# Designing a minibinder for ribosomal protein L17

The target is L17, a protein of the large (50S) ribosomal subunit, here from Katanobacteria.

Target sequence: MRHRVKKTHLNRDYDHRRALRRNLVRSFVVNGFIKTTKPKAVFLRSKVERLVKWAKNGNLSSRRKLLAEIPSAGIVAKFISDAKVFKDRKGGYTTLVNLGKRVGDKADMVKMKWSDSVKDKKVEKQTKEK

Starting binder, 80 residues: MEELKDRFNEKLDKILMENPDLSRAEVEATMLRTLREFVLEQVREGMSEAEAEALVDDEAPDDPEGKAEIMADVRALLAQ

Predicted structure:
Amino acid sequence: MRHRVKKTHLNRDYDHRRALRRNLVRSFVVNGFIKTTKPKAVFLRSKVERLVKWAKNGNLSSRRKLLAEIPSAGIVAKFISDAKVFKDRKGGYTTLVNLGKRVGDKADMVKMKWSDSVKDKKVEKQTKEK
Amino acid sequence: MEELKDRFNEKLDKILMENPDLSRAEVEATMLRTLREFVLEQVREGMSEAEAEALVDDEAPDDPEGKAEIMADVRALLAQ
């Protein structure tokens, strides 16, 4: 008479997580950074760095893969243009900056942004403003 | 070859930025049509069949149907 009522076997969280990841990837491409929880940023970084490899190549095969993640040809073209500064770099295109714990749930928050050289000047500006 | 790929990609980027509302299917058609037209233009200006094939291989390595269509057009142009 007692039945173990299973929660649904459908993993709709998987589909929601895929949609959220796609939106965060698109936000990174458009804005040059994202702010999210540390576990999400670590996962997202591996995906973003793969996308940068394709953007550096820029051939039609690579553009098709980029369009699967970023369904706007104009944004993909912008991303390919932005990635050219890393043409000779083999990795490390993004940097995670700790933002501390979020109020409420105390999640570790980070900012993921483009790495380097131009950024060194902007980091100086940011610290000076604070 | 790198200069040709840069010229092609710059041309394609301009078209796609000027047409931001294209559907996925329209983008795909635009990419292939632009490559085809660029390759045929280069062949008219003296690019060899072997050079055309190398450019198509570099740009569309995962698209054997697209390559075959472009190269058929290249061979037809050269046979005139």

The site is mostly helical. The target offers hydrophobic surface at Leu60, Leu67, Ala73 and Ala77, positive charge at Arg63 and Arg64, and hydrogen-bonding groups at Asn59 and Ser61. All structures and outcomes here come from computer prediction, so real binding may differ.

Each candidate adds mutations to the reference, the best binder so far. Because they come in groups, no single mutation can be given the credit or blame.

## The helices facing target Leu60, Arg63 and Ala77

Is binding lost with D13T and M17F?

Prediction: No, it is gained. In the binder's first helix, Thr13 replaces the salt bridge from Asp13 to target Arg63 with a hydrogen bond and still rests on target Ala77. Phe17 covers that alanine as methionine did and also reaches target Lys78. A broad ring plausibly suits the small alanine and the lysine's hydrocarbon stem. Both mutations enter the reference.

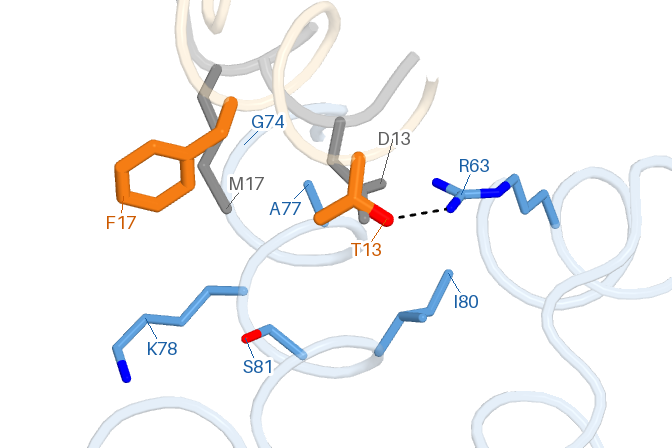
D13T and M17F near target Arg63, Ala77 and Lys78, with old side chains gray, new ones orange and target residues blue. In every panel, a dashed line is a polar contact in that particular model; the text follows the consensus of the predictions, so the two can differ.

Where does the candidate with E10L, F17G, E28S and D62R stand relative to the reference?

Prediction: Far behind, with no reliable placement on the target. Binder Glu10 only grazed target Lys84, but the other mutations remove the ring at 17, the salt bridge from 28 to target Arg64, and the aspartate bonded to target Ser61. Arg62 also brings positive charge toward a basic surface. Any of these could matter.

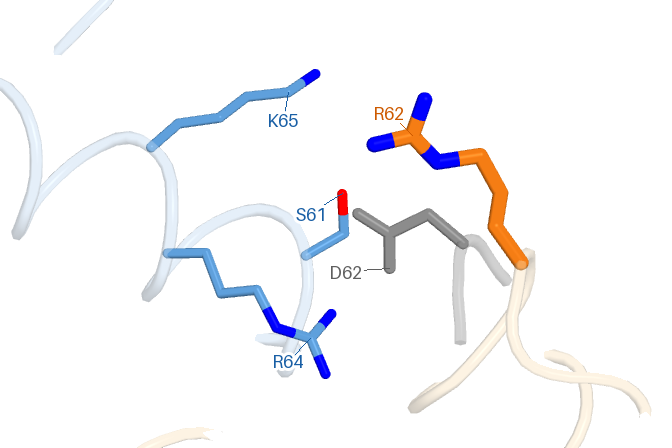
D62R beside target Ser61, Arg64 and Lys65.

Are L12Y and E59D deleterious to binding?

Prediction: No, they are roughly neutral. Binder Tyr12 keeps the leucine's contact with target Arg63 and extends to target Leu60. In the third helix, Asp59 retains the backbone pairing with target Leu60 and Ser61, but the side-chain hydrogen bond shifts from Leu60 to target Asn59. Binder Asn9 loses a hydrogen bond to target Arg63. Gains and losses may cancel, and the reference stays.

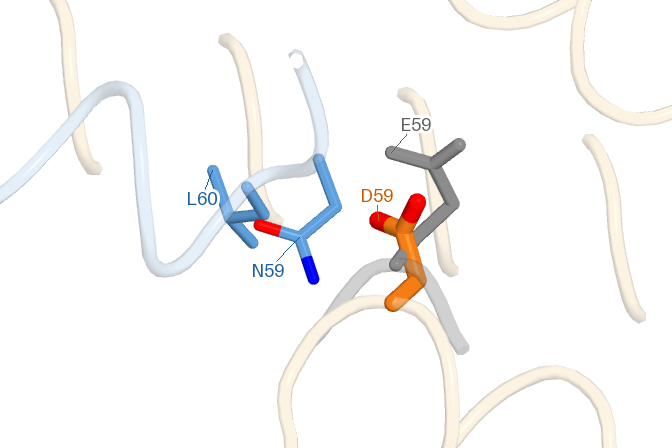
E59D beside target Asn59 and Leu60.

Evaluate F8W with L35W: better binder, worse binder, or equivalent?

Prediction: A much worse binder, with no dependable pose. Binder Phe8 brushed target Leu60, and Leu35, in the second helix, lay against it. Two tryptophans probably overcrowd the space around that leucine.

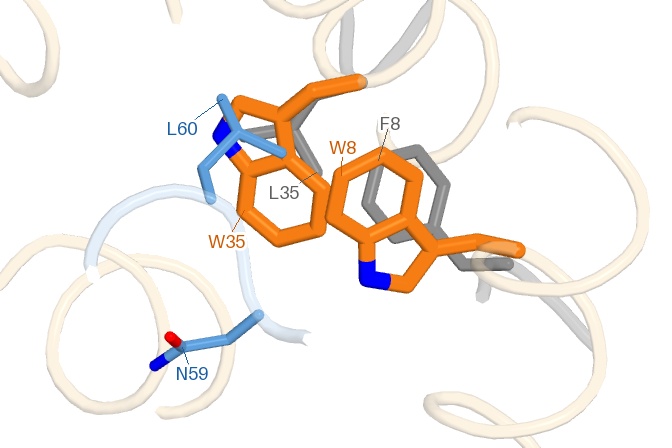
F8W and L35W near target Asn59 and Leu60, with the candidate laid onto the reference pose.

Is binding lost with T13K and P61T?

Prediction: Yes, it declines, and the pose becomes uncertain. Lysine puts a positive charge where binder Thr13 bonded to target Arg63, which could cause repulsion. Threonine at 61 may loosen the binder loop whose proline sat against target Ser61.

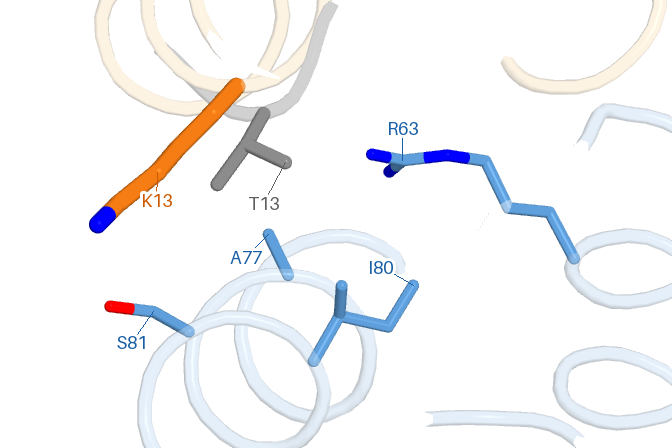
T13K near target Arg63 and Ala77, with the candidate overlaid on the reference pose.

How does the candidate with L12F and E59Q compare with the reference?

Prediction: It falls far behind, and no trustworthy complex forms. Binder Leu12 lay against target Arg63, while Glu59 bonded to the backbone of target Leu60 and Ser61. Phenylalanine adds bulk and glutamine removes a charge, but the larger tyrosine was tolerated at 12 alongside E59D, so size alone is a poor explanation.

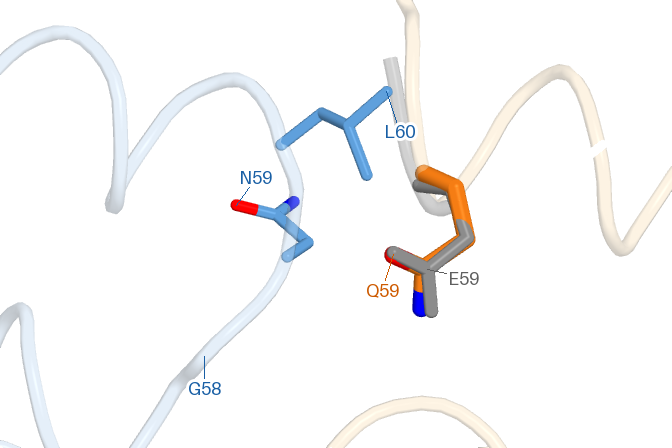
E59Q beside target Gly58, Asn59 and Leu60.

Are N9Q and T13Y deleterious to binding?

Prediction: Yes, severely, leaving no convincing pose. Binder Asn9 and Thr13 both hydrogen-bonded to target Arg63. Their longer replacements may overshoot an arginine that sits close to the first helix.

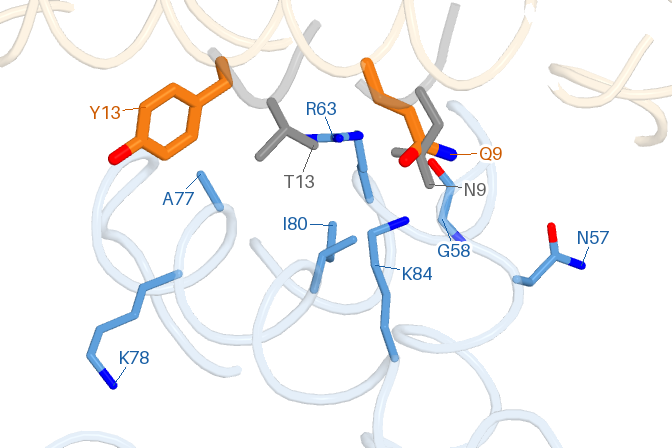
N9Q and T13Y around target Gly58, Arg63 and Ala77.

## Around target Asn59, Arg64 and Ala73

Evaluate L16A with D63W: better, worse, or equivalent?

Prediction: A better binder. Binder Leu16 only skimmed the target, whereas Ala16 settles against target Ala73, perhaps letting the helices sit closer. In the loop, Trp63 gives up the aspartate's salt bridge to target Arg64 but lies against both that arginine and target Leu60. Both mutations are carried forward.

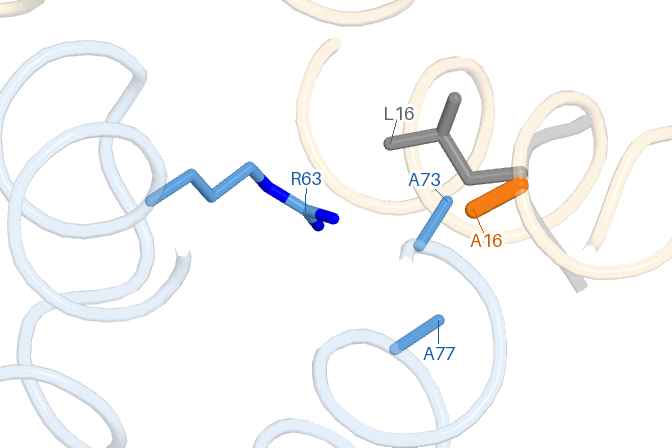
L16A near target Arg63, Ala73 and Ala77.

Is binding lost with R24F and D58N?

Prediction: Yes, it drops sharply. Binder Phe24 touches target Leu67 and Ala68 as the arginine did, and Asn58 keeps the aspartate's hydrogen bond to target Asn59. The contacts do not explain the decline.

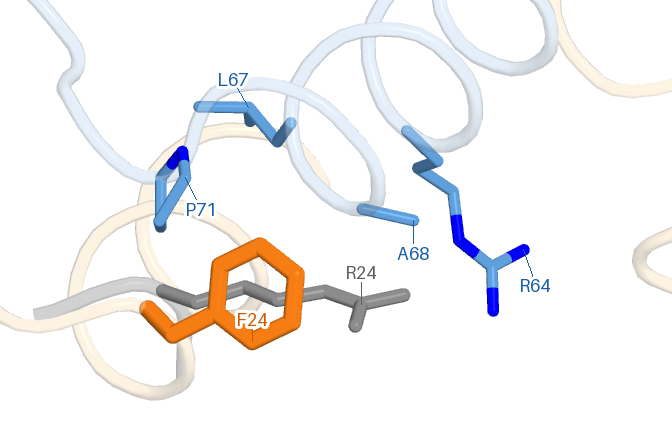
R24F near target Arg64, Leu67 and Ala68.

Where does the candidate with N9S, E28D, A54E and E59Q stand?

Prediction: Ahead of the reference. Binder Ser9 keeps the asparagine's bonds to target Arg63 and adds one to the backbone of target Gly58. Asp28 preserves the salt bridge to target Arg64, Gln59 still bonds to the target backbone, and position 54 makes no lasting contact before or after. Binder Asp6 gains a salt bridge to target Lys87.

The added polar contacts may explain the gain. E59Q, which fared badly with L12F, is evidently acceptable in this setting. All four mutations join the reference.

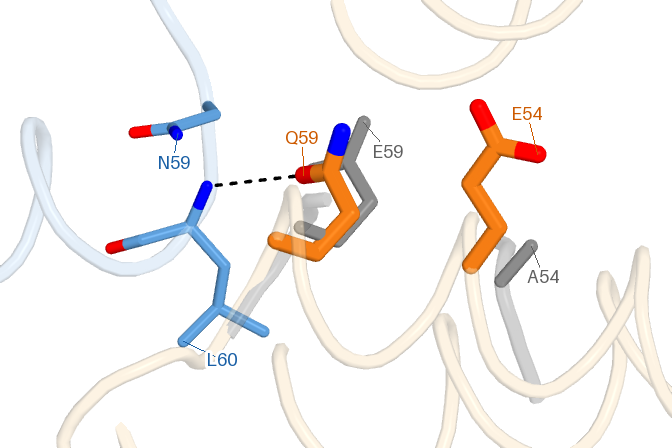
E59Q and A54E, shown with target Asn59 and Leu60.

Are L12F and W63H deleterious to binding?

Prediction: Yes, strongly. Binder Phe12 keeps contact with target Arg63 but loses the leucine's contact with target Leu60. His63 touches that leucine but, unlike tryptophan, misses target Arg64. Binder Ser9 also loses its hydrogen bonds, suggesting that the first helix shifts.

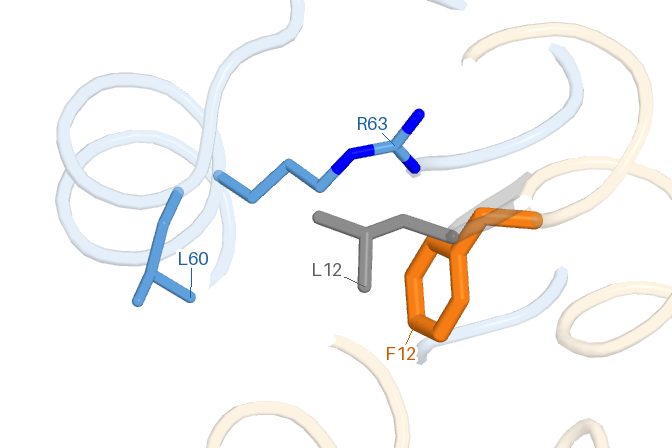
L12F beside target Leu60 and Arg63.

Evaluate M31Y with D58E: better, worse, or equivalent?

Prediction: Much worse. Binder Tyr31 keeps the methionine's contacts with target Leu60 and Arg63, reaches target Asn59 and bonds to the Leu60 backbone. Glu58 bonds to target Asn59 as aspartate did. However, binder Ser9 again loses its hydrogen bonds, so the ring may win its contacts by displacing others.

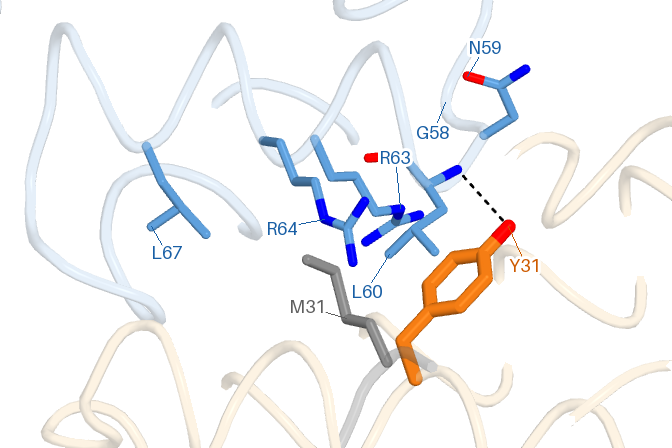
M31Y among target Asn59, Leu60, Arg63 and Leu67.

Is binding lost with F17A and P20L?

Prediction: Yes, it declines steeply. Binder Ala17 no longer reaches target Ala77 or Lys78. Leu20, like the loop proline it replaces, only grazes target Gly74. Both candidates that remove the ring at 17 do badly, which suggests that this patch needs covering.

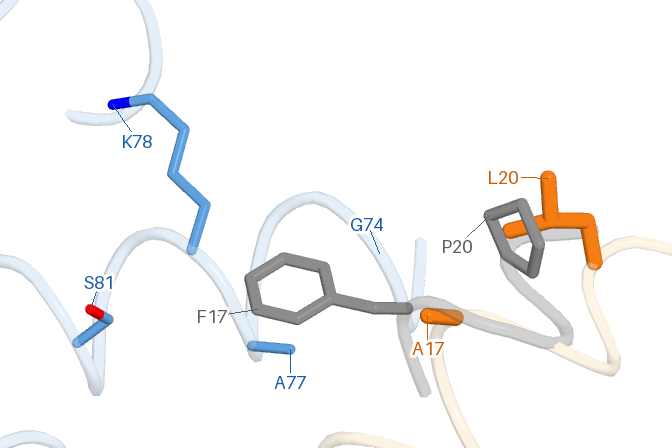
F17A and P20L near target Gly74, Ala77 and Lys78.

How does the candidate with L12A and D28E compare with the reference?

Prediction: It lies well behind. Binder Ala12 still touches target Arg63 but not Leu60, and Glu28 lies against target Arg64 without the aspartate's salt bridge. Binder Met31 also loses contact with target Arg63. Since glutamate served at 28 in earlier references, a cavity left at 12 is a plausible cause.

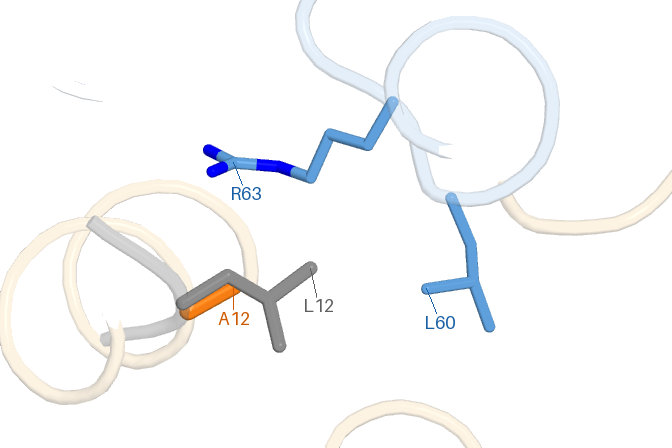
L12A beside target Leu60 and Arg63.

## The second helix and its flanking contacts

Are V27A and W63D deleterious to binding?

Prediction: No, they are advantageous. Binder Val27 rested on target Leu67, whereas Ala27 only skims it and target Ala73. Asp63 exchanges the tryptophan's packing for the original salt bridge to target Arg64. Restored charge pairing or relief of crowding may help. The earlier gain from L16A with D63W therefore need not have come from tryptophan. This candidate becomes the reference.

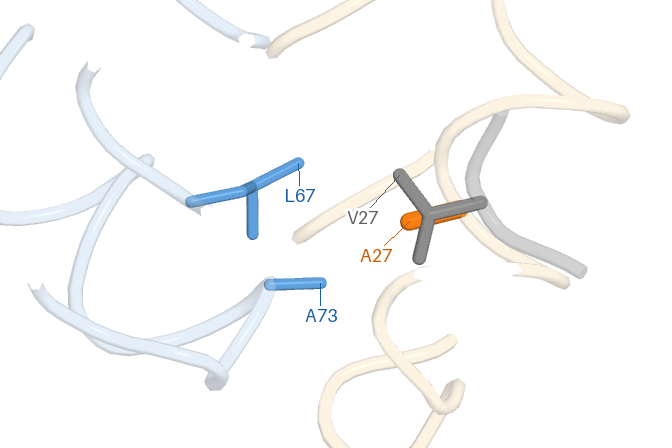
V27A near target Leu67 and Ala73.

Evaluate L22R with L35R: better, worse, or equivalent?

Prediction: Far worse, with no credible pose. Binder Leu22, in a loop, lay at the fringe of target Ala73, and Leu35 covered target Leu60. Arginines probably suit neither these nonpolar spots nor the target's positive charge.

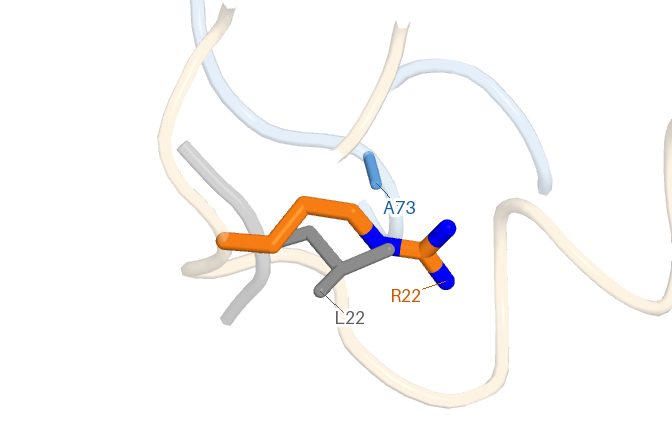
L22R near target Ala73, with the candidate superimposed on the reference pose.

Is binding lost with M31D and D63E?

Prediction: Yes, heavily, and the binder cannot be placed with confidence. Aspartate puts a charge where binder Met31 covered target Leu60 and Arg63, likely a costly swap. Glu63 keeps the charge that paired with target Arg64 but changes its reach.

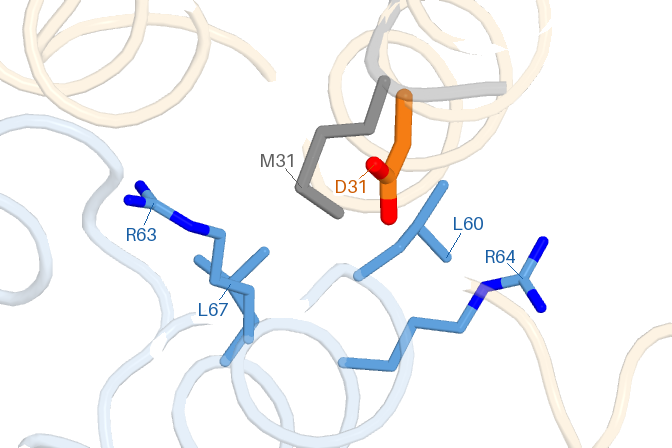
M31D among target Leu60, Arg63, Arg64 and Leu67, with the candidate laid onto the reference pose.

## What the target wants

The best design is the candidate that adds V27A and W63D. It differs from the start by N9S, D13T, L16A, M17F, V27A, E28D, A54E and E59Q, and is predicted to bind far better, with a confidently modelled interface.

Final sequence: MEELKDRFSEKLTKIAFENPDLSRAEADATMLRTLREFVLEQVREGMSEAEAEELVDDQAPDDPEGKAEIMADVRALLAQ

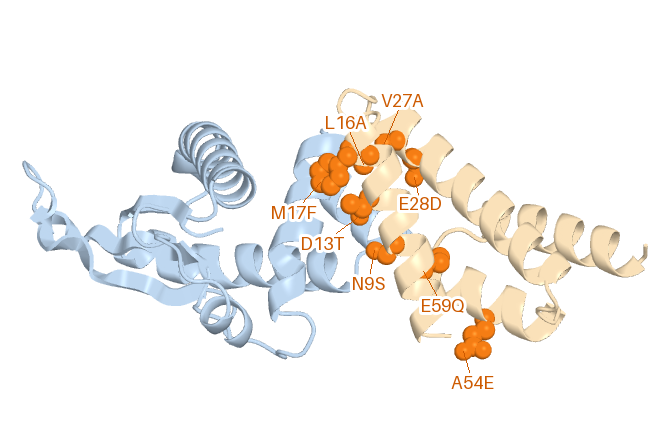
The final complex, with the target pale blue, the binder pale orange and side chains that differ from the start as orange spheres.

With the caution that mutations were judged in groups, the predictions favor a close-fitting hydrophobic center: binder Leu12, Met31 and Leu35 around target Leu60 and Arg63. They favor short polar side chains at binder 9 and 13 to bond with target Arg63, alanines at 16 and 27 near target Ala73, and a ring at 17 over target Ala77 and Lys78.

Around that center, the best model pairs binder Asp28 and Asp63 with target Arg64, and binder Asp6 with target Lys87. Binder Arg24 lies along target Leu67 and Ala68, while Asp58 and Gln59 hydrogen-bond to the target segment from Asn59 to Ser61.

The predictions argue against bulkier rings at binder 8, 13, 31 and 35, phenylalanine or alanine at 12, small residues at 17, charges at 31 and 35, and added positive charge facing this basic site.